Biochemist: What is the target, and where does the binder sit?

Structural biologist: It is a bacterial MmcQ-like protein. The binder, a nanobody, sits on strands and loops that mix charged and hydrophobic side chains. All structures and changes in binding here come from computation, not measurement.

Biochemist: The target sequence is: MDMKYAREYLLAKPEAKEDFPFGPDVIVFKVKSKMFALLSSPGGKNTDKRPQMNLKCDPLEATQLRDVFDDVVAGYHMNKKHWNTLYLSDSQYGCDIPQGEVERQIDNSYGLVLRGMTKAERRSLEIVYSSEQLYCGDAKK

The starting nanobody, numbered sequentially along its chain, is: DVQLVESGGGLVQPGGSLRLSCAASESISSFDLMAWYRQGPGEQRELVAVIHDEFPPKYADSVKGRFTISRDNAKNMVYLLMSNLRPEDTAVYYCNRDTNAPWGQGTQVTVSS

The two are predicted to dock like this:
Amino acid sequence: MDMKYAREYLLAKPEAKEDFPFGPDVIVFKVKSKMFALLSSPGGKNTDKRPQMNLKCDPLEATQLRDVFDDVVAGYHMNKKHWNTLYLSDSQYGCDIPQGEVERQIDNSYGLVLRGMTKAERRSLEIVYSSEQLYCGDAKK
Amino acid sequence: DVQLVESGGGLVQPGGSLRLSCAASESISSFDLMAWYRQGPGEQRELVAVIHDEFPPKYADSVKGRFTISRDNAKNMVYLLMSNLRPEDTAVYYCNRDTNAPWGQGTQVTVSS
């Protein structure tokens, strides 16, 4: 999965919004003012030469994913128990993570953030959107 | 729309300290990310510090080890403790939760002998 497709997928999540608190090289994705993903371009302040995405993940699953995929590592500069870094593809580098698996990890990150919201904030989404739209990658939470 | 009011700026000598405050018009507990920015004379607004619920605070390289961001959700306050101030820290300081949100008036910090 490349960075353009990842950005489009992230923005397709219900009420997803972009913010640039760290400048133009880093995109923060929020739902109801809560961060659920982060995309970093190569270059600038990103010293890694590969595109990166940061996603929230259950701590046990996060460890398991790092064991399975070379391109899934502990979240750099983040709470390593709850965040993974996924390396994405570009013109120079491939990605060993299948596109459907990247999409599943995005869906799970979004769902985890929703579960961490106040009841009122979560209900404001659940009134407008179906359970499938909100929790499709994590339907049994 | 949440309004943010910055205060605590002033004139200080090099090596001095200031504590900036950011008062919110409503609860800030819904914002997992809050940040301080600054804009020096003739410069663009730049990030100073970020506080987030899920990770350690992050700082611009120029202020690491000297500045501390914190928040008090019960008081709807965000703070920036600035120590060992330098002339280069002279700027208008702003707090915000989202760079697409309106900016406040800011608070002037002037570091001069």

Take the binder replacement K58Y: keep or toss?

Structural biologist: Keep; predicted binding improves. In CDR2, Lys58 only grazes target His77, whereas Tyr58 rests against target Phe22. An aromatic ring probably suits that exposed phenylalanine, which binder Leu47 and Val50 also cover. This becomes the best design so far.

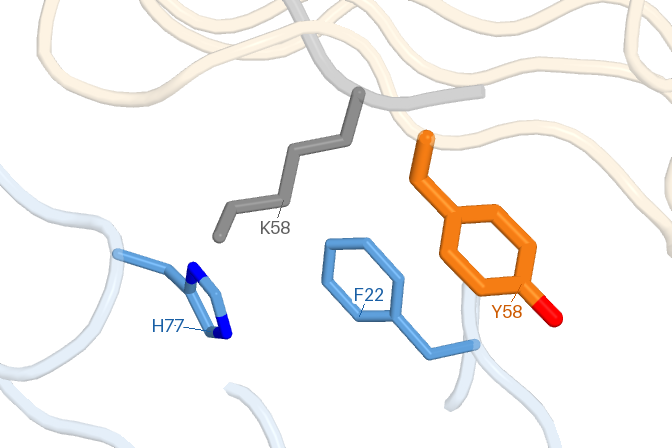
K58Y with target Phe22 and His77, showing the old side chain in gray, the new in orange and target residues in blue. Dashes in these pictures mark polar contacts in a single prediction; some don't hold up in repeat predictions, and the text doesn't count them.

Biochemist: Would F31Y bind better or worse than the best design so far?

Structural biologist: Neither; the prediction is about the same. Both rings lie against target Ser33 from CDR1, and the added hydroxyl brings no evident gain. Phe31 stays.

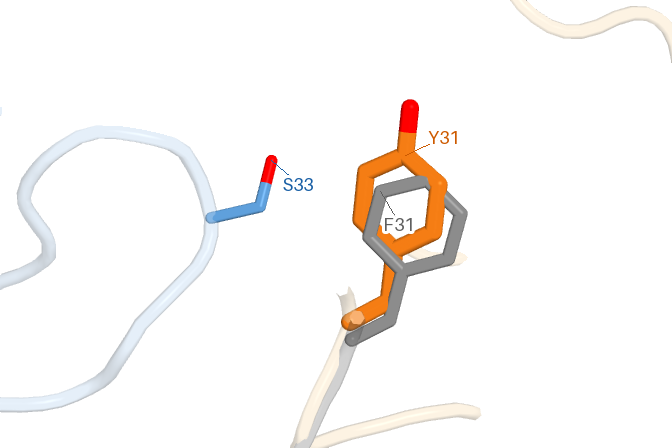
F31Y beside target Ser33.

Biochemist: If the binder carried E54P, would binding get stronger?

Structural biologist: No, it is predicted to weaken, with no reliable pose. Glu54 in CDR2 forms a salt bridge with target Lys56, hydrogen-bonds to and leans on Trp83, and pairs backbones with Asn79. Proline has neither the charge nor a backbone NH, which may explain the loss. Glu54 stays.

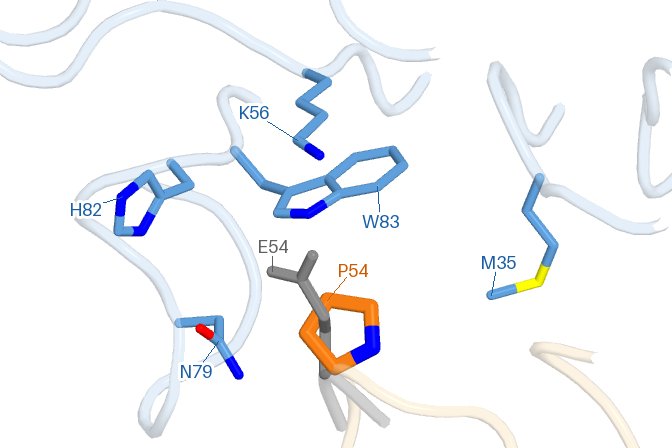
E54P with target Met35, Lys56, Asn79, His82 and Trp83.

Biochemist: Is E54D/F55I/Y58K harmful or helpful?

Structural biologist: Neither, by the prediction, so it is not adopted. The pose shifts, but Asp54 retains the links to target Lys56, Asn79 and Trp83. Position 55 keeps target Met78 while trading Met35 for Phe22, and Lys58 now reaches Phe22 too. A shorter acid seems tolerable here, though gains and losses could be cancelling.

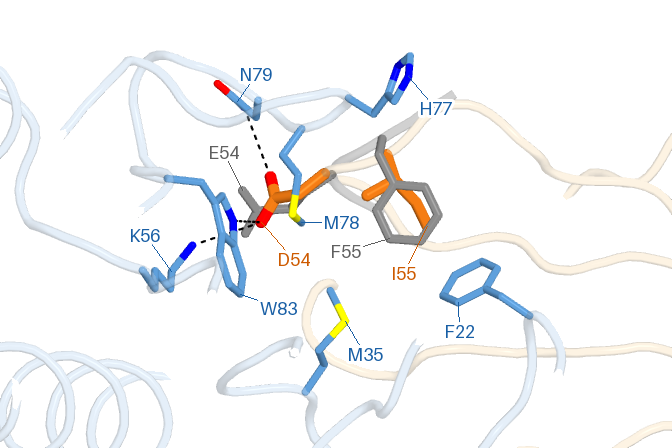
E54D and F55I with target residues including Phe22, Met35, Lys56 and Met78.

Biochemist: D32R: keep or toss?

Structural biologist: Toss; predicted binding worsens sharply. Asp32 in CDR1 lies against target Lys34 and hydrogen-bonds to the Met35 backbone. The arginine design cannot be placed with confidence. A long, positive side chain plausibly fits badly beside that lysine.

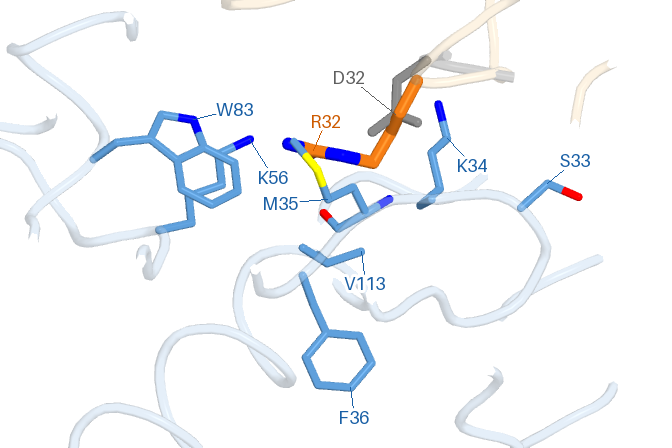
D32R laid onto the earlier design's pose, with target residues including Ser33, Lys34 and Met35.

Biochemist: Would F31V/D32E/Y58W bind better or worse?

Structural biologist: Much worse, as modelled, and it is discarded. The replacements shrink the side chain on target Ser33, lengthen the acid beside Lys34 and enlarge the ring on Phe22. No dependable pose emerges, and the blame cannot be divided.

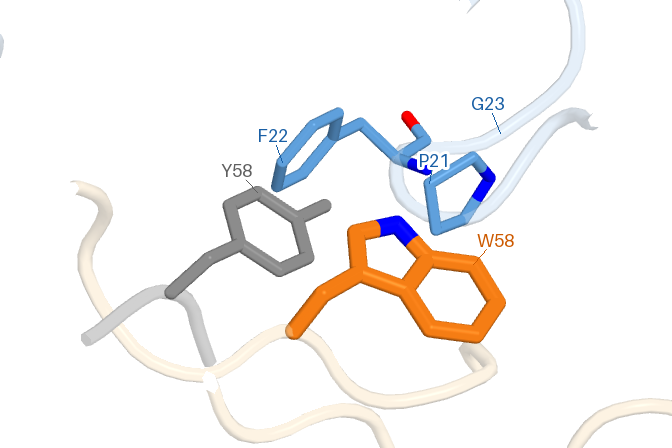
Y58W with target Pro21, Phe22 and Gly23.

Biochemist: Would D32G/D98E/T99V strengthen binding?

Structural biologist: No, a large drop is predicted, so it is left behind. In CDR3, Asp98 forms a salt bridge with target Lys30 while sitting near the like-charged Asp19, and Thr99 hydrogen-bonds to Asp19 through both side chain and backbone. Valine lacks the hydroxyl, and glycine removes the side chain facing target Lys34. Either might matter, but the new pose is too uncertain to say.

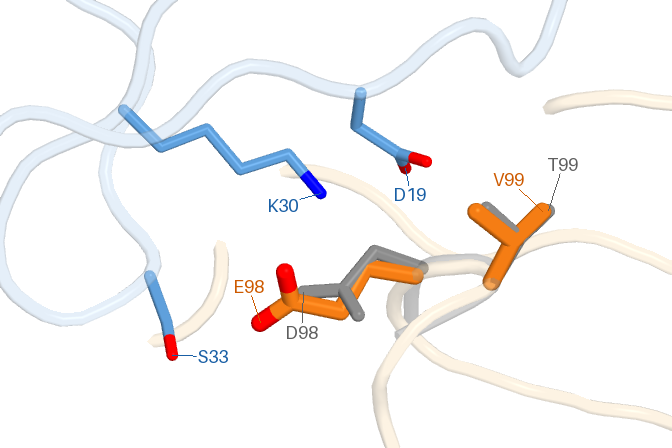
D98E and T99V laid onto the earlier design's pose, with target Asp19, Lys30 and Ser33.

Biochemist: Is S30Q/L33V/T99K harmful or helpful?

Structural biologist: Very harmful, the prediction suggests, and we drop it. In CDR1, the Ser30 backbone hydrogen-bonds to target Lys34, and Leu33 covers target Pro21. Lys99 might seem a natural partner for target Asp19, yet no convincing complex forms. Any of the three could contribute.

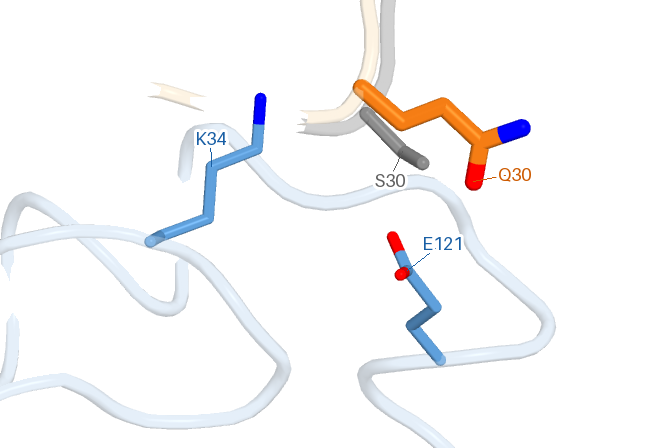
S30Q laid onto the earlier design's pose, with target Lys34 and Glu121.

Biochemist: T99Q: keep or toss?

Structural biologist: Toss; computed binding is far poorer, and the pose is unreliable. This isolates position 99. Glutamine can donate hydrogen bonds, but its longer reach probably cannot reproduce threonine's close grip on target Asp19.

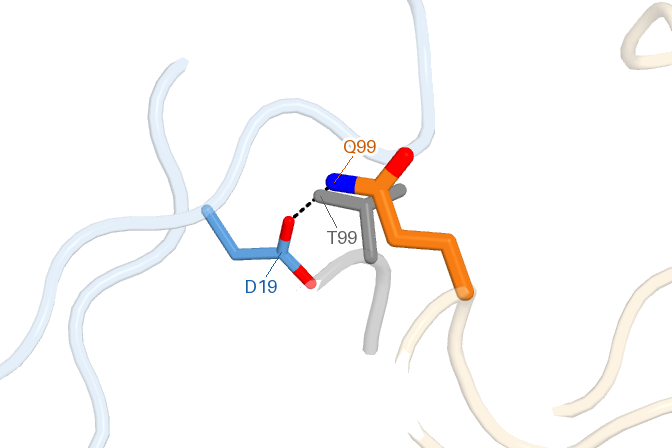
T99Q beside target Asp19.

Biochemist: Would S30R/F31Y/D98E bind better or worse?

Structural biologist: Better, in the prediction, and all three carry forward. The contacts don't explain why. Arg30 has no consistent partner where Ser30 bonded to target Lys34, and Tyr31 only skims Ser33. Glu98 brushes target Asp19, Lys30 and Ser33, shedding both the like-charge approach and the salt bridge. Binder Asn100 also loses its bond to the target Glu18 backbone.

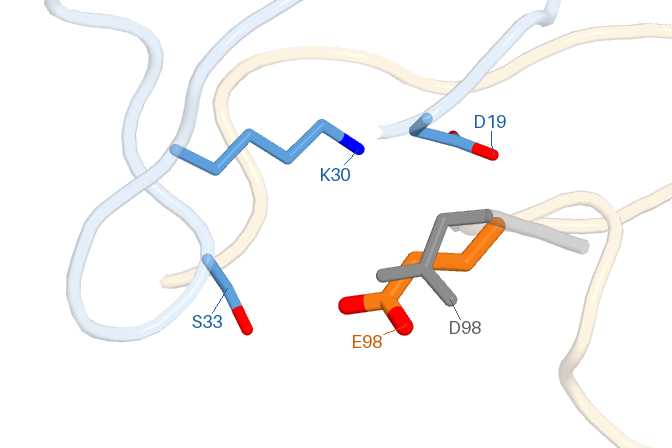
D98E with target Asp19, Lys30 and Ser33.

Biochemist: If the binder carried Y58F/T99K, would binding get stronger?

Structural biologist: No, it is expected to weaken greatly, with no trustworthy pose, so neither is kept. Phenylalanine preserves a ring for target Phe22, while lysine removes the hydroxyl that holds Asp19. Given T99Q, I suspect position 99, though this pair cannot prove it.

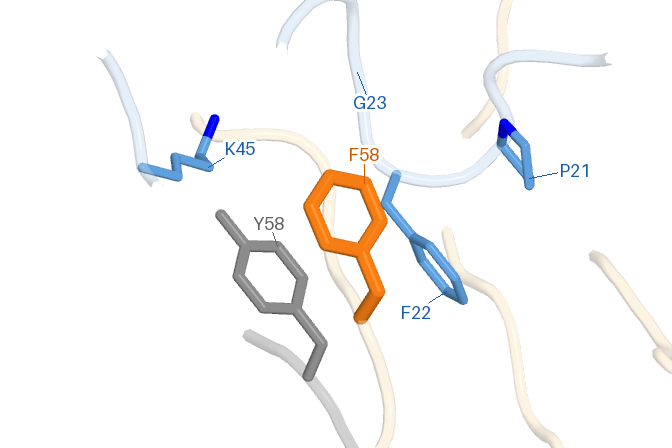
Y58F with target Pro21, Phe22, Gly23 and Lys45.

Biochemist: Is E54T harmful or helpful?

Structural biologist: Harmful, as computed, so Glu54 remains. Thr54 keeps a backbone hydrogen bond to target Asn79 but loses the Lys56 salt bridge and the Trp83 contacts. Binder Pro56 also leaves target His77. Alongside the proline and aspartate designs, this suggests the site prefers an acid.

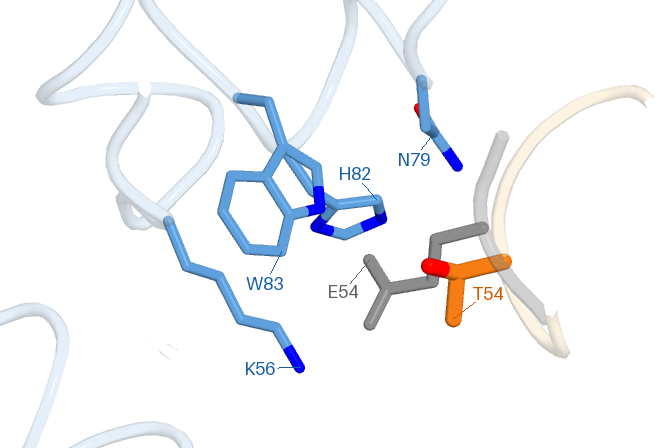
E54T with target Lys56, Asn79, His82 and Trp83.

Biochemist: Y31S/E54Q/T99R: keep or toss?

Structural biologist: Toss; predicted binding falls steeply, and the placement is doubtful. Tyr31 has only a light touch on target Ser33 to lose, but Gln54 neutralizes the partner of target Lys56, and Arg99 puts a long chain where threonine meets Asp19. Their separate effects are unknown.

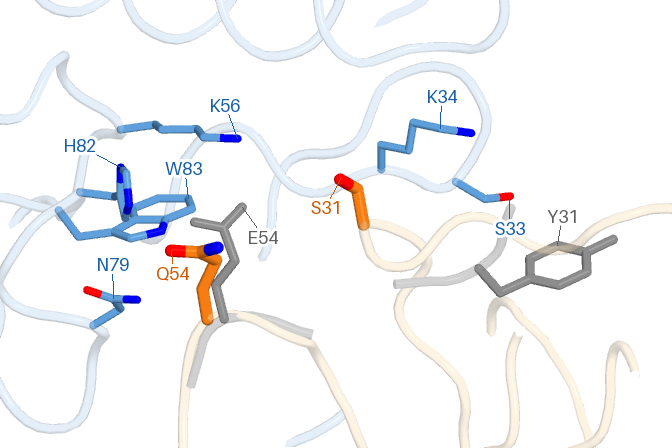
E54Q and Y31S with target residues including Ser33, Lys34, Lys56 and Trp83.

Biochemist: Would P56T/E98D bind better or worse than the best design so far?

Structural biologist: Far better, as modelled, and both are adopted. Pro56 in CDR2 rests on target His77 and Met78, whereas Thr56 makes a backbone-to-backbone hydrogen bond with His77, perhaps using the NH that proline lacks. Position 98 goes from glancing contacts back to an aspartate near target Asp19. Elsewhere, binder Tyr31 pairs backbones with target Met35, Leu33 reaches target Val28 and Phe55 reaches target Leu38, though Asp32 loses its packing against target Lys34. The new backbone bonds are an appealing explanation, but neither replacement is isolated.

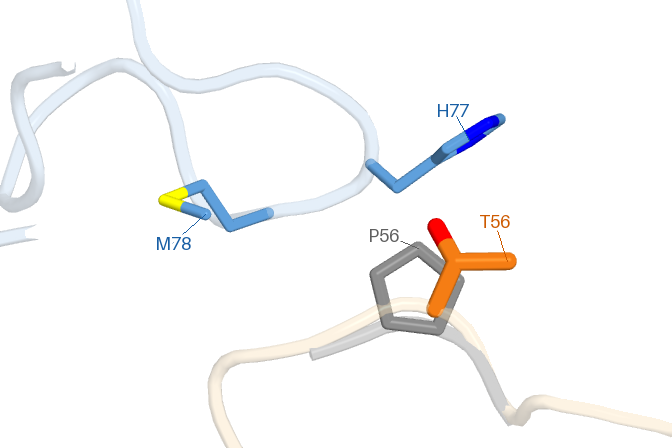
P56T with target His77 and Met78.

Biochemist: Would T99A strengthen binding?

Structural biologist: No, predicted binding is much weaker, with no credible pose, so Thr99 stays. Threonine nestles against target Asp19 as well as hydrogen-bonding to it. Since both alanine and glutamine fare badly alone, the position seems to need a compact side chain with a well-placed hydroxyl.

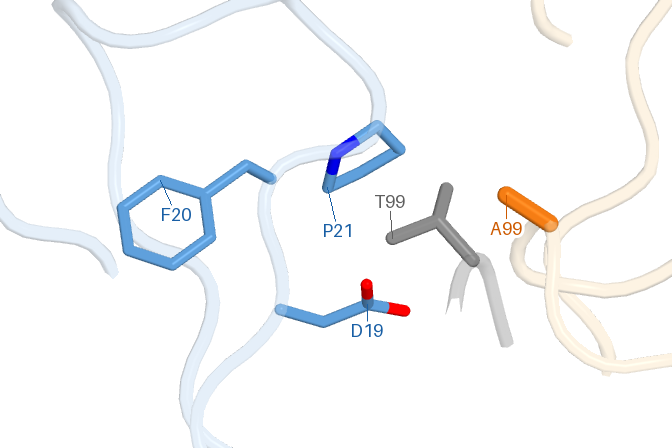
T99A with target Asp19, Phe20 and Pro21.

Biochemist: Is R97L/D98Q harmful or helpful?

Structural biologist: Very harmful, according to the prediction, and it is set aside. In CDR3, Leu97 keeps the backbone bond to target Lys30 but loses arginine's contact with Ser33. Gln98 removes the like charge near target Asp19, yet only brushes its neighbors. CDR1 rearranges too: binder Ser29 and Arg30 gain backbone bonds to target Lys34, while Tyr31 moves onto Ser33 and gives up Lys34, Gly116 and the Met35 backbone. Easing an apparent repulsion need not pay when other contacts change.

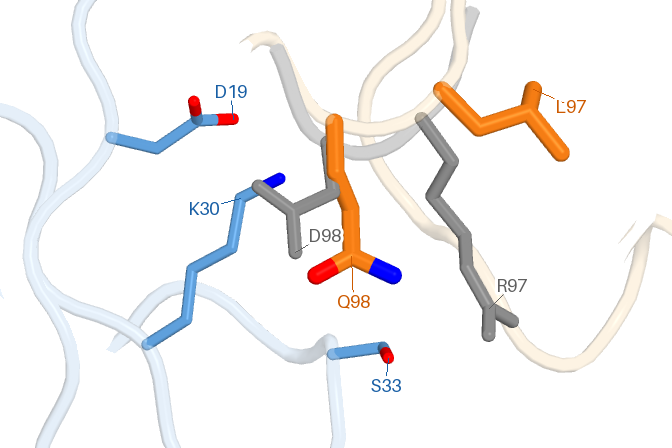
R97L and D98Q with target Asp19, Lys30 and Ser33.

Biochemist: L33I/T99W: keep or toss?

Structural biologist: Toss; computed binding is far worse, and no pose is convincing. Leu33 fits against target Pro21, Val28 and Met35. Isoleucine moves the branch point, while tryptophan puts a bulky ring in place of the hydroxyl at target Asp19. The result fits the other Thr99 replacements and says little about isoleucine itself.

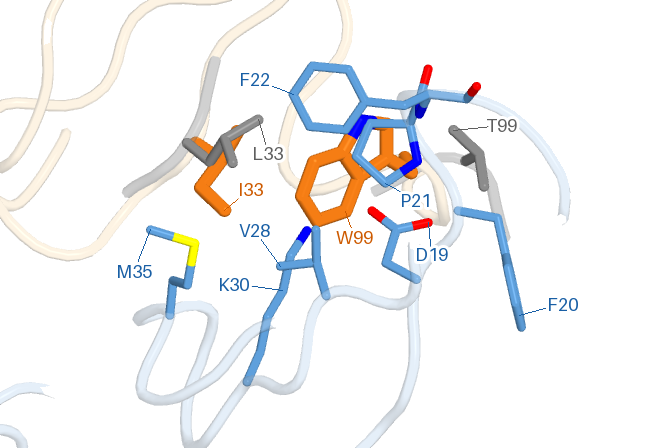
T99W and L33I laid onto the earlier design's pose, with target residues including Asp19, Pro21, Val28 and Met35.

Biochemist: Which design is best overall?

Structural biologist: The one carrying S30R/F31Y/P56T/K58Y, with Asp98 restored. It has a confidently modelled interface and is predicted to bind far better than the start. Its sequence is: DVQLVESGGGLVQPGGSLRLSCAASESISRYDLMAWYRQGPGEQRELVAVIHDEFTPYYADSVKGRFTISRDNAKNMVYLLMSNLRPEDTAVYYCNRDTNAPWGQGTQVTVSS

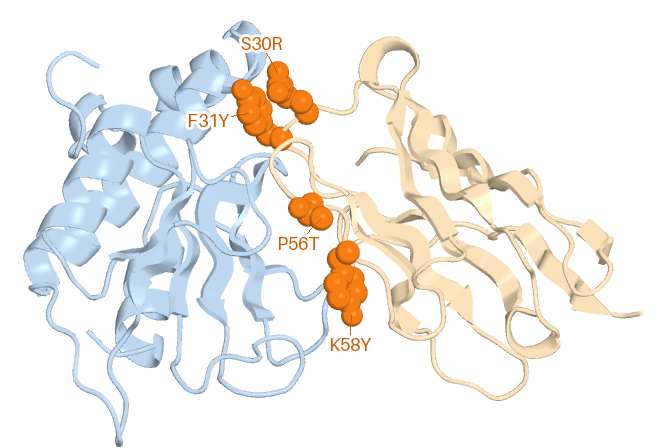
The whole final complex, with the target in pale blue, the binder in pale orange and side chains that differ from the start as orange spheres.

Biochemist: So what does this target want from a binder?

Structural biologist: The predictions favor two polar anchors: threonine at binder position 99 for target Asp19, and an acid at 54 for target Lys56 and Trp83. They also favor hydrophobic cover. Tyr58 joins Leu47 and Val50 on target Phe22, and in the final model also hydrogen-bonds to target Lys45. Binder Leu33 covers target Pro21, Val28 and Met35, while Phe55 meets target Met35, Leu38, Met78 and Trp83.

Backbone bonds from binder Tyr31, Thr56 and Arg97 to target Met35, His77 and Lys30 complete the favored arrangement, although their individual worth is uncertain. The predictions argue against replacing Thr99, removing the charge at 54, putting arginine in place of Asp32, or swapping out Arg97 and Asp98 together.